# Side-chain changes in a nanobody against the RecR Toprim domain

The surface this nanobody covers is a largely hydrophobic helix face and the exposed edge of a neighbouring strand, bordered by arginines. It belongs to the Toprim domain of recombination protein RecR from Chloroflexus aurantiacus.

Target sequence: TKICVVEEPLDVLAIERTGAYRGLYHVLHGHIAPLEGIYREDLKIEELLARVRSEPVQEVILATNPNTEGEATAFLLLRDLAPLGVRVTRPARGLP

Starting nanobody: EVQLLESGGGEVQPGGSLRLSCAASGFTFSKYMVHWYRQAPGKQREWVSTIFSDRFPLYASSVKGRFTISRDNAKNTLYLQMSSLRAEDTAVYYCAKEIMTGRDLTLDFYWGQGTLVTVKP

Here is the predicted structure of the unmutated complex.
């Protein structure tokens, strides 16, 4: 299966409306923002890792926003996901 | 050819400070995020810190508050200011730049030769 990781619930609706993705979602409910005091621990990252360990996940798509905070979030997710052996991808501009 | 050359390592007492440098060449330094990794004896290489092209920094939880990453894009140089050093910070420190093309993300990097930091007991 595939999991598309997004920052906010409304991002799910935006991707669904494209019709380009058929798969599961994981909503982080935020992004890394050190100047605002928002770090890895404030996001639903551990829940994502638990899903990847417990389900037959073939690919994780990092669809966080195409800005500095979204790239930072994607990089931290990659560091956590890569040891699990799952394929990790990142589409241009946050879309699968 | 991408080249990364670390310097500034040495021996220091617990609680001490060191500043590491990484001279970069072979790519447009200012356009890319660059990283510090470290490898303690007998362990796998681990991520320490990243700085983005706009100087936005990220840190591993084990070094947050003690290490400061910075970059000088005019000099193509990456820095790591280390303070409050502990025995567990003893490692070879590496500068890294991604080998990224396409949409697949991997942790494949160009690496420097490394610079040894020893925190004496």
């Amino acid at each position: 299966t595939k999991i598309c990781v997004v920052e906010e619930p409304l991002d799910v609706l935006a991707i669904e409306r494209t019709g380009a993705y058929r798969g599961l979602y994981h909503v982080l409910h935020g992004h890394i923002a050190p100047l605002e005091g928002i770090y890895r621990e404030d996001l639903k990252i551990e829940e994502l890792l638990a899903r990847v360990r417990s389900e037959p996940v073939q690919e994780v798509i990092l669809a966080t926003n195409p800005n500095t905070e979204g790239e930072a979030t994607a990089f931290l997710l990659l560091r956590d996901l890569a040891p699990l052996g799952v394929r990790v991808t990142r589409p241009a501009r946050g879309l699968p | 050819e991408v080249q990364l050359l670390e310097s500034g390592g040495g021996e220091v007492q617990p609680g001490g400070s060191l500043r590491l440098s990484c001279a970069a060449s072979g790519f447009t330094f200012s356009k890319y995020m660059v990283h510090w990794y470290r490898q303690a004896p007998g362990k796998q290489r681990e991520w320490v810190s990243t700085i983005f092209s706009d100087r936005f920094p990220l840190y591993a939880s084990s070094v947050k508050g003690r290490f400061t990453i910075s970059r000088d894009n005019a000099k193509n140089t990456l820095y790591l200011q280390m303070s409050s050093l502990r025995a567990e910070d003893t490692a070879v420190y590496y500068c890294a730049k991604e080998i990224m093309t396409g949409r697949d993300l991997t942790l494949d990097f160009y690496w420097g030769q490394g610079t040894l930091v020893t925190v004496k007991p």

Every structure here is a prediction, and every binding outcome is computed from those models, not measured. Residues are numbered sequentially along each chain, without an antibody numbering scheme.

In the starting model, the binder's CDR1 residues Met33 and His35 meet target Phe75, while CDR2 covers target Thr68, Glu71, Ala72 and Leu76 on the same helix. CDR3 follows the strand edge, forming backbone hydrogen bonds with target Val88 and Arg90. Each mutant is compared with the parent sequence, meaning the best design so far, from which it is made.

1. L58T in CDR2, with T106R and L107F in CDR3, ranks worse than the parent sequence. Binder Leu58 originally rests against target Ala72 and Leu76, Leu107 against target Leu78, Arg79 and Ala82, and Thr106 only grazes target Leu78. The mutant cannot be placed reliably, so its contacts are unknown. Polar threonine or bulky phenylalanine may fit these leucine sites poorly.

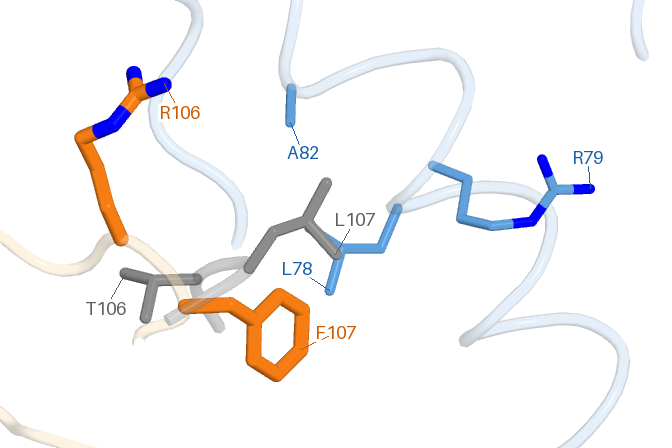
L107F and T106R are overlaid on the parent's pose, with old side chains gray, new ones orange, and target Leu78, Arg79 and Ala82 blue. Throughout, dashed lines are the polar contacts of just the one model drawn; only those that persist from model to model count as bonds in the text.

2. F56A in CDR2 is predicted to diminish binding. The parent's ring lies across target Pro34, Thr68 and Ala72, whereas the alanine mutant finds no dependable position on the target. A methyl group probably offers too little nonpolar surface here, and the starting design remains the parent sequence.

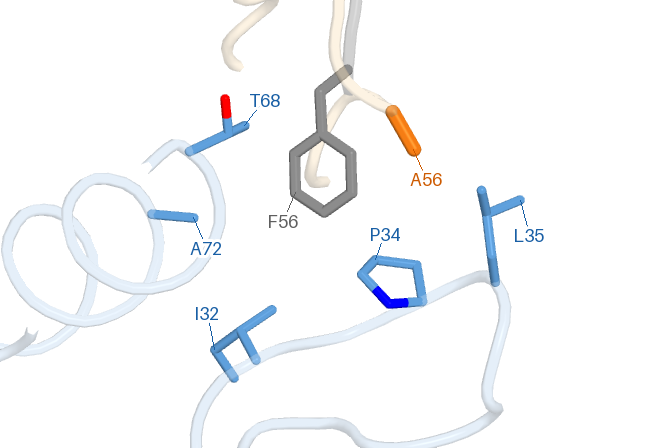
F56A is overlaid on the parent's pose near target Pro34, Thr68 and Ala72.

3. With D104E in CDR3, predicted affinity rises. Aspartate already forms a salt bridge with target Arg87 on the strand. Glutamate keeps that bridge and also lies against the arginine, plausibly because its extra methylene gives it more reach. The change is carried forward.

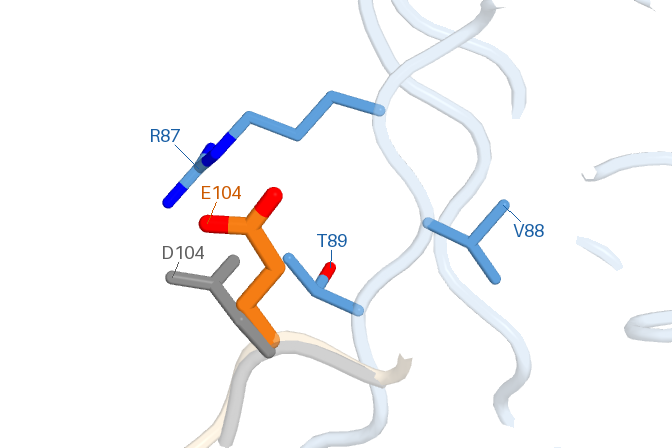
D104E is shown beside target Arg87, Val88 and Thr89.

4. F56L in CDR2 joins M100R and L105F in CDR3, and the modelled interface improves. Binder Phe105 keeps the backbone hydrogen bond to target Val88 and newly reaches Leu62, Ala74 and Phe75, suggesting that it fills the hydrophobic space between helix and strands better than leucine. Binder Leu56 retains target Pro34 and Thr68 but gives up Ile32 and Ala72. Binder Arg100 only brushes the target loop where methionine met Arg93. Binder Trp47 and Glu104 also lose close packing with target Leu76 and Arg87, respectively. No change can be credited alone, and all three enter the parent sequence.

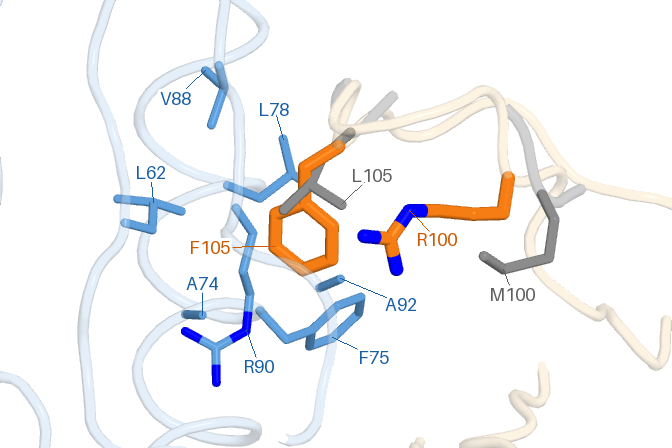
L105F and M100R are shown with target Leu62, Ala74, Phe75, Leu78, Val88 and Arg90.

5. The CDR3 combination E104D, F105L and T106K ranks worse. Binder Asp104 still pairs with target Arg87, and Lys106 skims target Leu78 much as threonine does. Binder Leu105 preserves its backbone hydrogen bond but withdraws from target Leu62, Ala74 and Phe75. That lost packing is a plausible cause, though it is not tested separately.

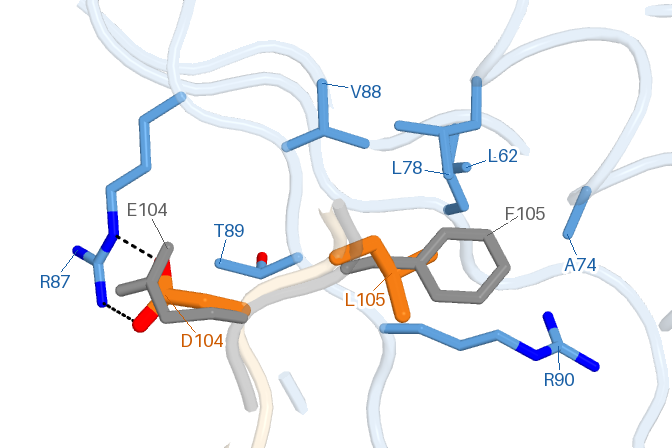
F105L and E104D are shown with target Leu62, Ala74, Leu78, Arg87 and Val88.

6. Together, T101S, R103D and F109Y in CDR3 are predicted to boost binding. Binder position 101 has no lasting contact either way, and Tyr109 gains only a faint touch on target Phe75. Binder Asp103, like the arginine before it, meets target Thr89 and bonds through its backbone to Arg90. The contacts do not explain the gain, although a negative charge may suit this arginine-rich edge. All three changes are kept.

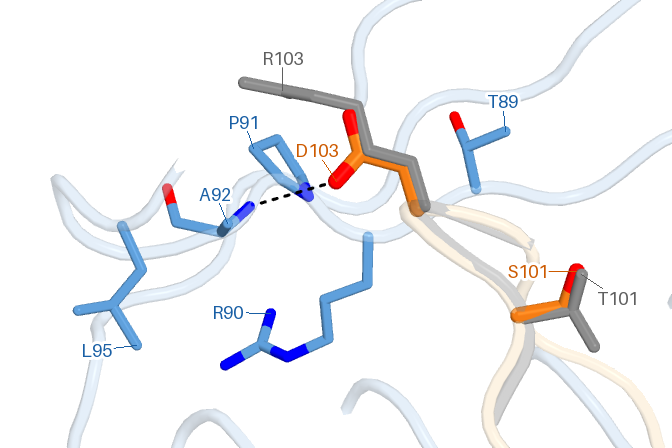
R103D and T101S are shown near target Thr89, Arg90 and Pro91.

7. The CDR2 mutant F52L ranks better. Leucine preserves the ring's contacts with target Thr68, Glu71 and Ala72 but no longer reaches Phe75. Nothing in that difference accounts for the result, which shows that touching more of the target is not always favored. This mutant becomes the parent sequence.

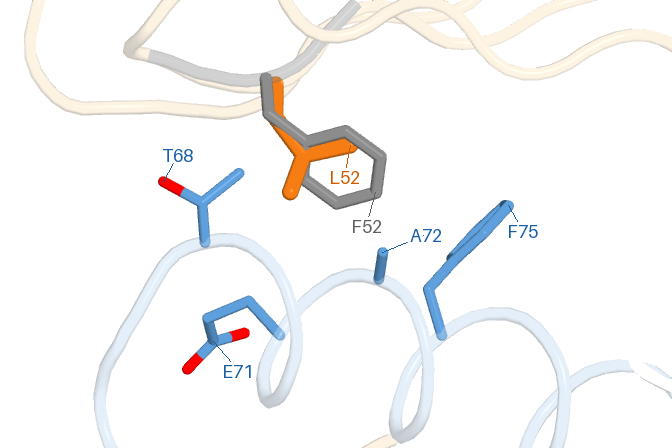
F52L is shown against target Thr68, Glu71, Ala72 and Phe75.

8. When D103Y, E104D and F105L are made in CDR3, predicted affinity falls. The backbone hydrogen bonds and salt bridge survive, but the packing around them thins. Binder Tyr103 loses target Thr89, Asp104 no longer lies along target Arg87, and Leu105 loses target Leu62, Ala74, Phe75 and Thr89. Backbone pairing apparently benefits from well-fitting side chains around it.

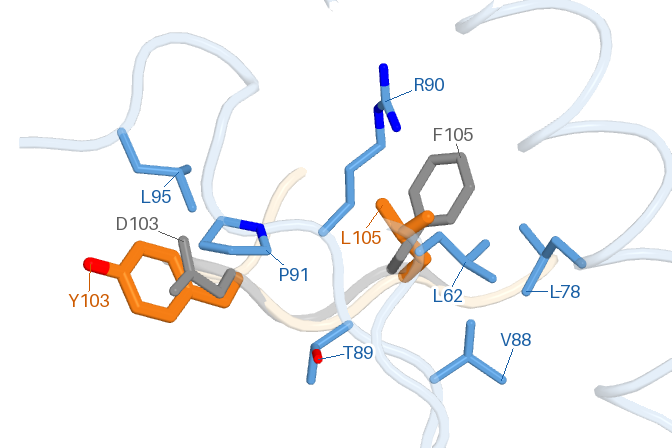
F105L and D103Y are shown with target Leu62, Leu78, Val88, Thr89 and Pro91.

9. After L52I in CDR2, with T106I and Y109G in CDR3, the modelled interface deteriorates sharply. Binder Ile52 loses target Glu71, Ile106 stays at the fringe of target Leu78, and Gly109 gives up a light touch on target Phe75. Elsewhere, binder Arg100 gains a salt bridge to target Glu71 but approaches the like charge of target Arg90. Binder Phe105 and Leu107 lose packing against target Val88 and Ala82, respectively. These scattered effects suggest that CDR3 shifts, perhaps because glycine loosens it.

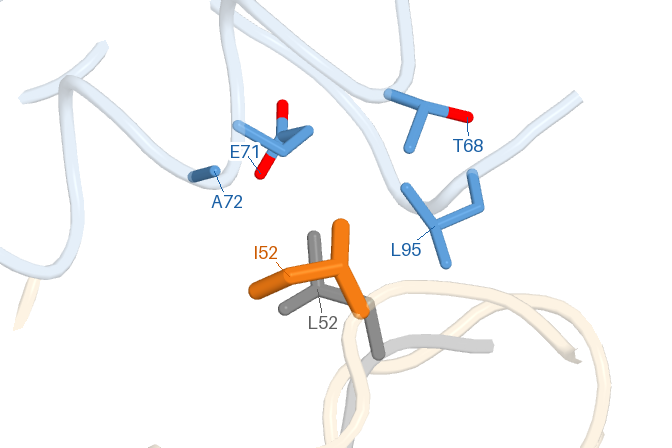
L52I is shown beside target Thr68, Glu71 and Ala72.

10. M33L in CDR1, combined with D103Y and F105L in CDR3, ranks far worse. Binder Leu33 scarcely reaches target Phe75, against which methionine rests, while Tyr103 and Leu105 lose the same contacts as in mutant 8. Binder Asp54 also loses its hydrogen bond to target Thr68, and binder Arg100 nears the positive target Arg93. The steeper fall than in mutant 8 hints that branched leucine replaces flexible methionine poorly.

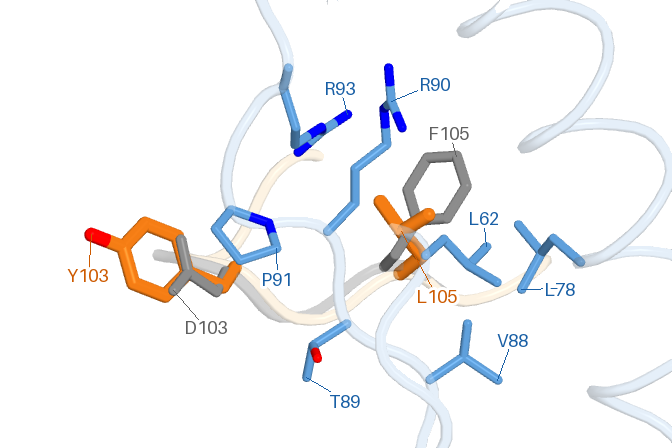
F105L and D103Y are shown with target Leu62, Leu78, Thr89, Pro91 and Arg93.

11. H35W in CDR1 is predicted to diminish binding greatly. Both rings contact target Phe75, and the only visible loss is the packing of binder Asp54 against target Thr68. The contacts explain little of so large an effect, but tryptophan may be too bulky to let the binder settle onto the helix.

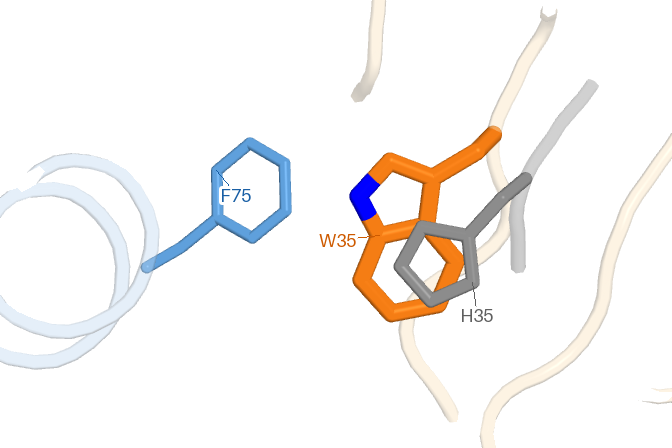
H35W is shown next to target Phe75.

12. L52Y in CDR2 leaves predicted affinity about level. Tyrosine keeps target Thr68 but loses Glu71 and Ala72, and binder Asp54 lets go of target Thr68. Meanwhile binder Leu56 picks up target Glu69 and Ala72, which may compensate. With no gain, the parent sequence retains Leu52.

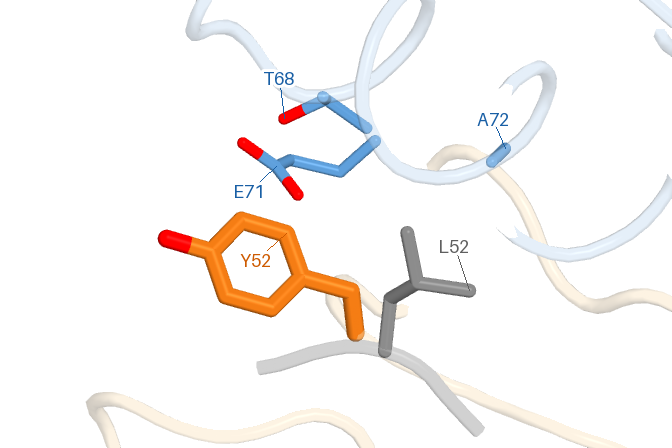
L52Y is shown with target Thr68, Glu71 and Ala72.

13. Combining L52Y with the CDR3 changes D103R and F105L gives a mutant that ranks worse. Binder Tyr52 and Leu56 trade contacts as before. Binder Arg103 keeps its backbone hydrogen bond but loses target Thr89 and Pro91, and Leu105 again falls short of target Leu62, Ala74, Phe75 and Thr89. Since L52Y alone is neutral, the cost probably comes from one or both CDR3 changes.

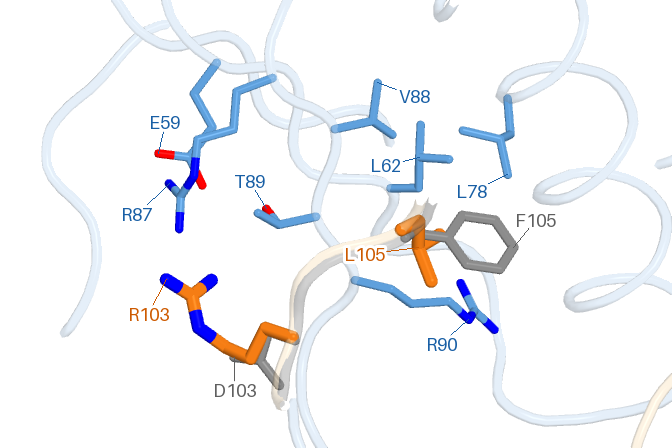
F105L and D103R are shown with target Leu62, Leu78, Val88, Thr89 and Arg90.

14. With L56F and L58M in CDR2 and Y109I in CDR3, predicted affinity falls steeply. In the parent, binder Leu56 touches target Thr68, Leu58 nestles among target Ala72, Phe75 and Leu76, and Tyr109 grazes target Phe75. The mutant yields no trustworthy complex, so contacts cannot identify the cause. Earlier parents accommodate Phe56, which casts more suspicion on the other changes or on the combination.

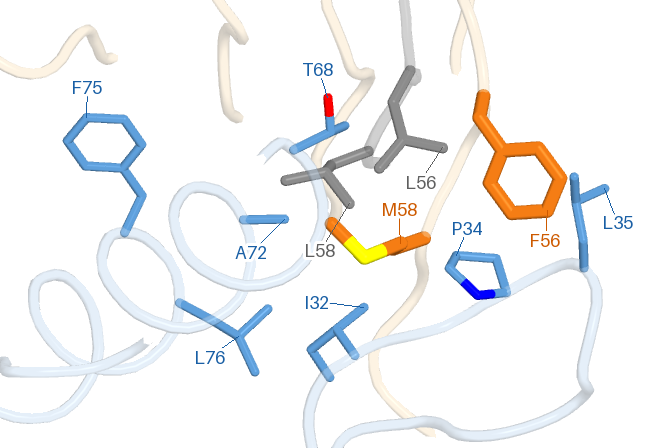
L58M and L56F are overlaid on the parent's pose near target Pro34, Thr68, Ala72, Phe75 and Leu76.

15. M33Y in CDR1 makes the modelled interface deteriorate markedly. Methionine lies against target Phe75, whereas tyrosine instead meets target Glu71 and hydrogen-bonds to it. Binder Asp54 also loses both its hydrogen bond and its packing with target Thr68. The new polar contact apparently cannot repay these losses.

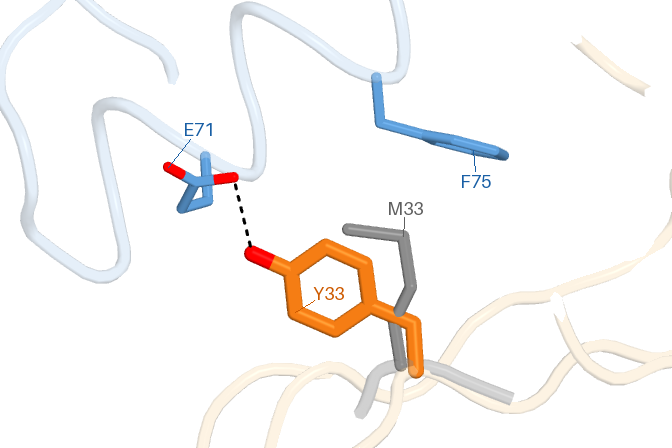
M33Y is shown with target Glu71 and Phe75.

16. E104D in CDR3 ranks about the same as the parent sequence, which keeps Glu104. Aspartate holds the salt bridge to target Arg87 without glutamate's additional packing. The advantage of glutamate in mutant 3 therefore seems to depend on the surrounding sequence, and the declines in mutants 5 and 8 more likely arise from their other changes.

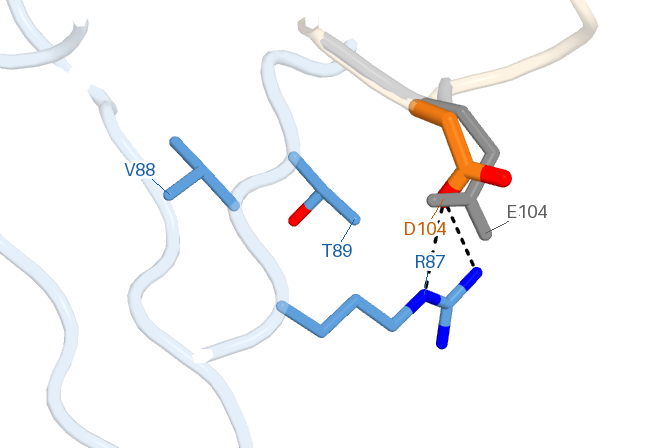
E104D is shown beside target Arg87, Val88 and Thr89.

The best design overall is mutant 7, which ranks far better than the start and has a confidently predicted interface. It carries F52L, F56L, M100R, T101S, R103D, D104E, L105F and F109Y.

Final nanobody: EVQLLESGGGEVQPGGSLRLSCAASGFTFSKYMVHWYRQAPGKQREWVSTILSDRLPLYASSVKGRFTISRDNAKNTLYLQMSSLRAEDTAVYYCAKEIRSGDEFTLDYYWGQGTLVTVKP

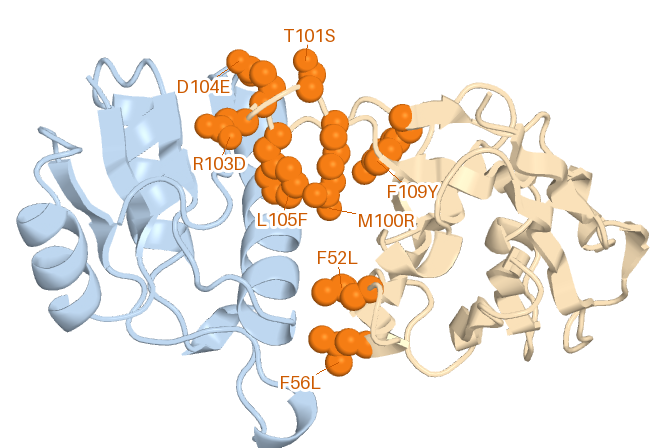
The final complex is shown with the target pale blue, the binder pale orange, and side chains that differ from the start as orange spheres.

On the helix, the predictions favor close packing around target Phe75, supplied by binder Met33, His35, Trp47, Thr50 and Leu58, with Leu107 covering target Leu78, Arg79 and Ala82. Near target Thr68, binder Asp54 provides a hydrogen bond. Binder position 52 does better with leucine than phenylalanine and also tolerates tyrosine, while position 56 appears to need more hydrophobic bulk than alanine.

Along the strand edge, the models favor backbone pairing through binder positions 103 and 105, with Phe105 reaching toward target Leu62 and Ala74. Every mutant that returns it to leucine ranks worse, although always alongside other changes. An acidic residue at binder position 104 pairs with target Arg87, and either length serves in the final design. Aspartate at binder position 103 may also suit this basic region, but is never tested alone.

The clearest changes to avoid are large aromatics beside target Phe75, namely tyrosine at binder position 33 and tryptophan at 35. With less certainty, because the evidence comes from combined changes, the predictions also favor keeping leucines at binder positions 58 and 107 and an aromatic residue at 109.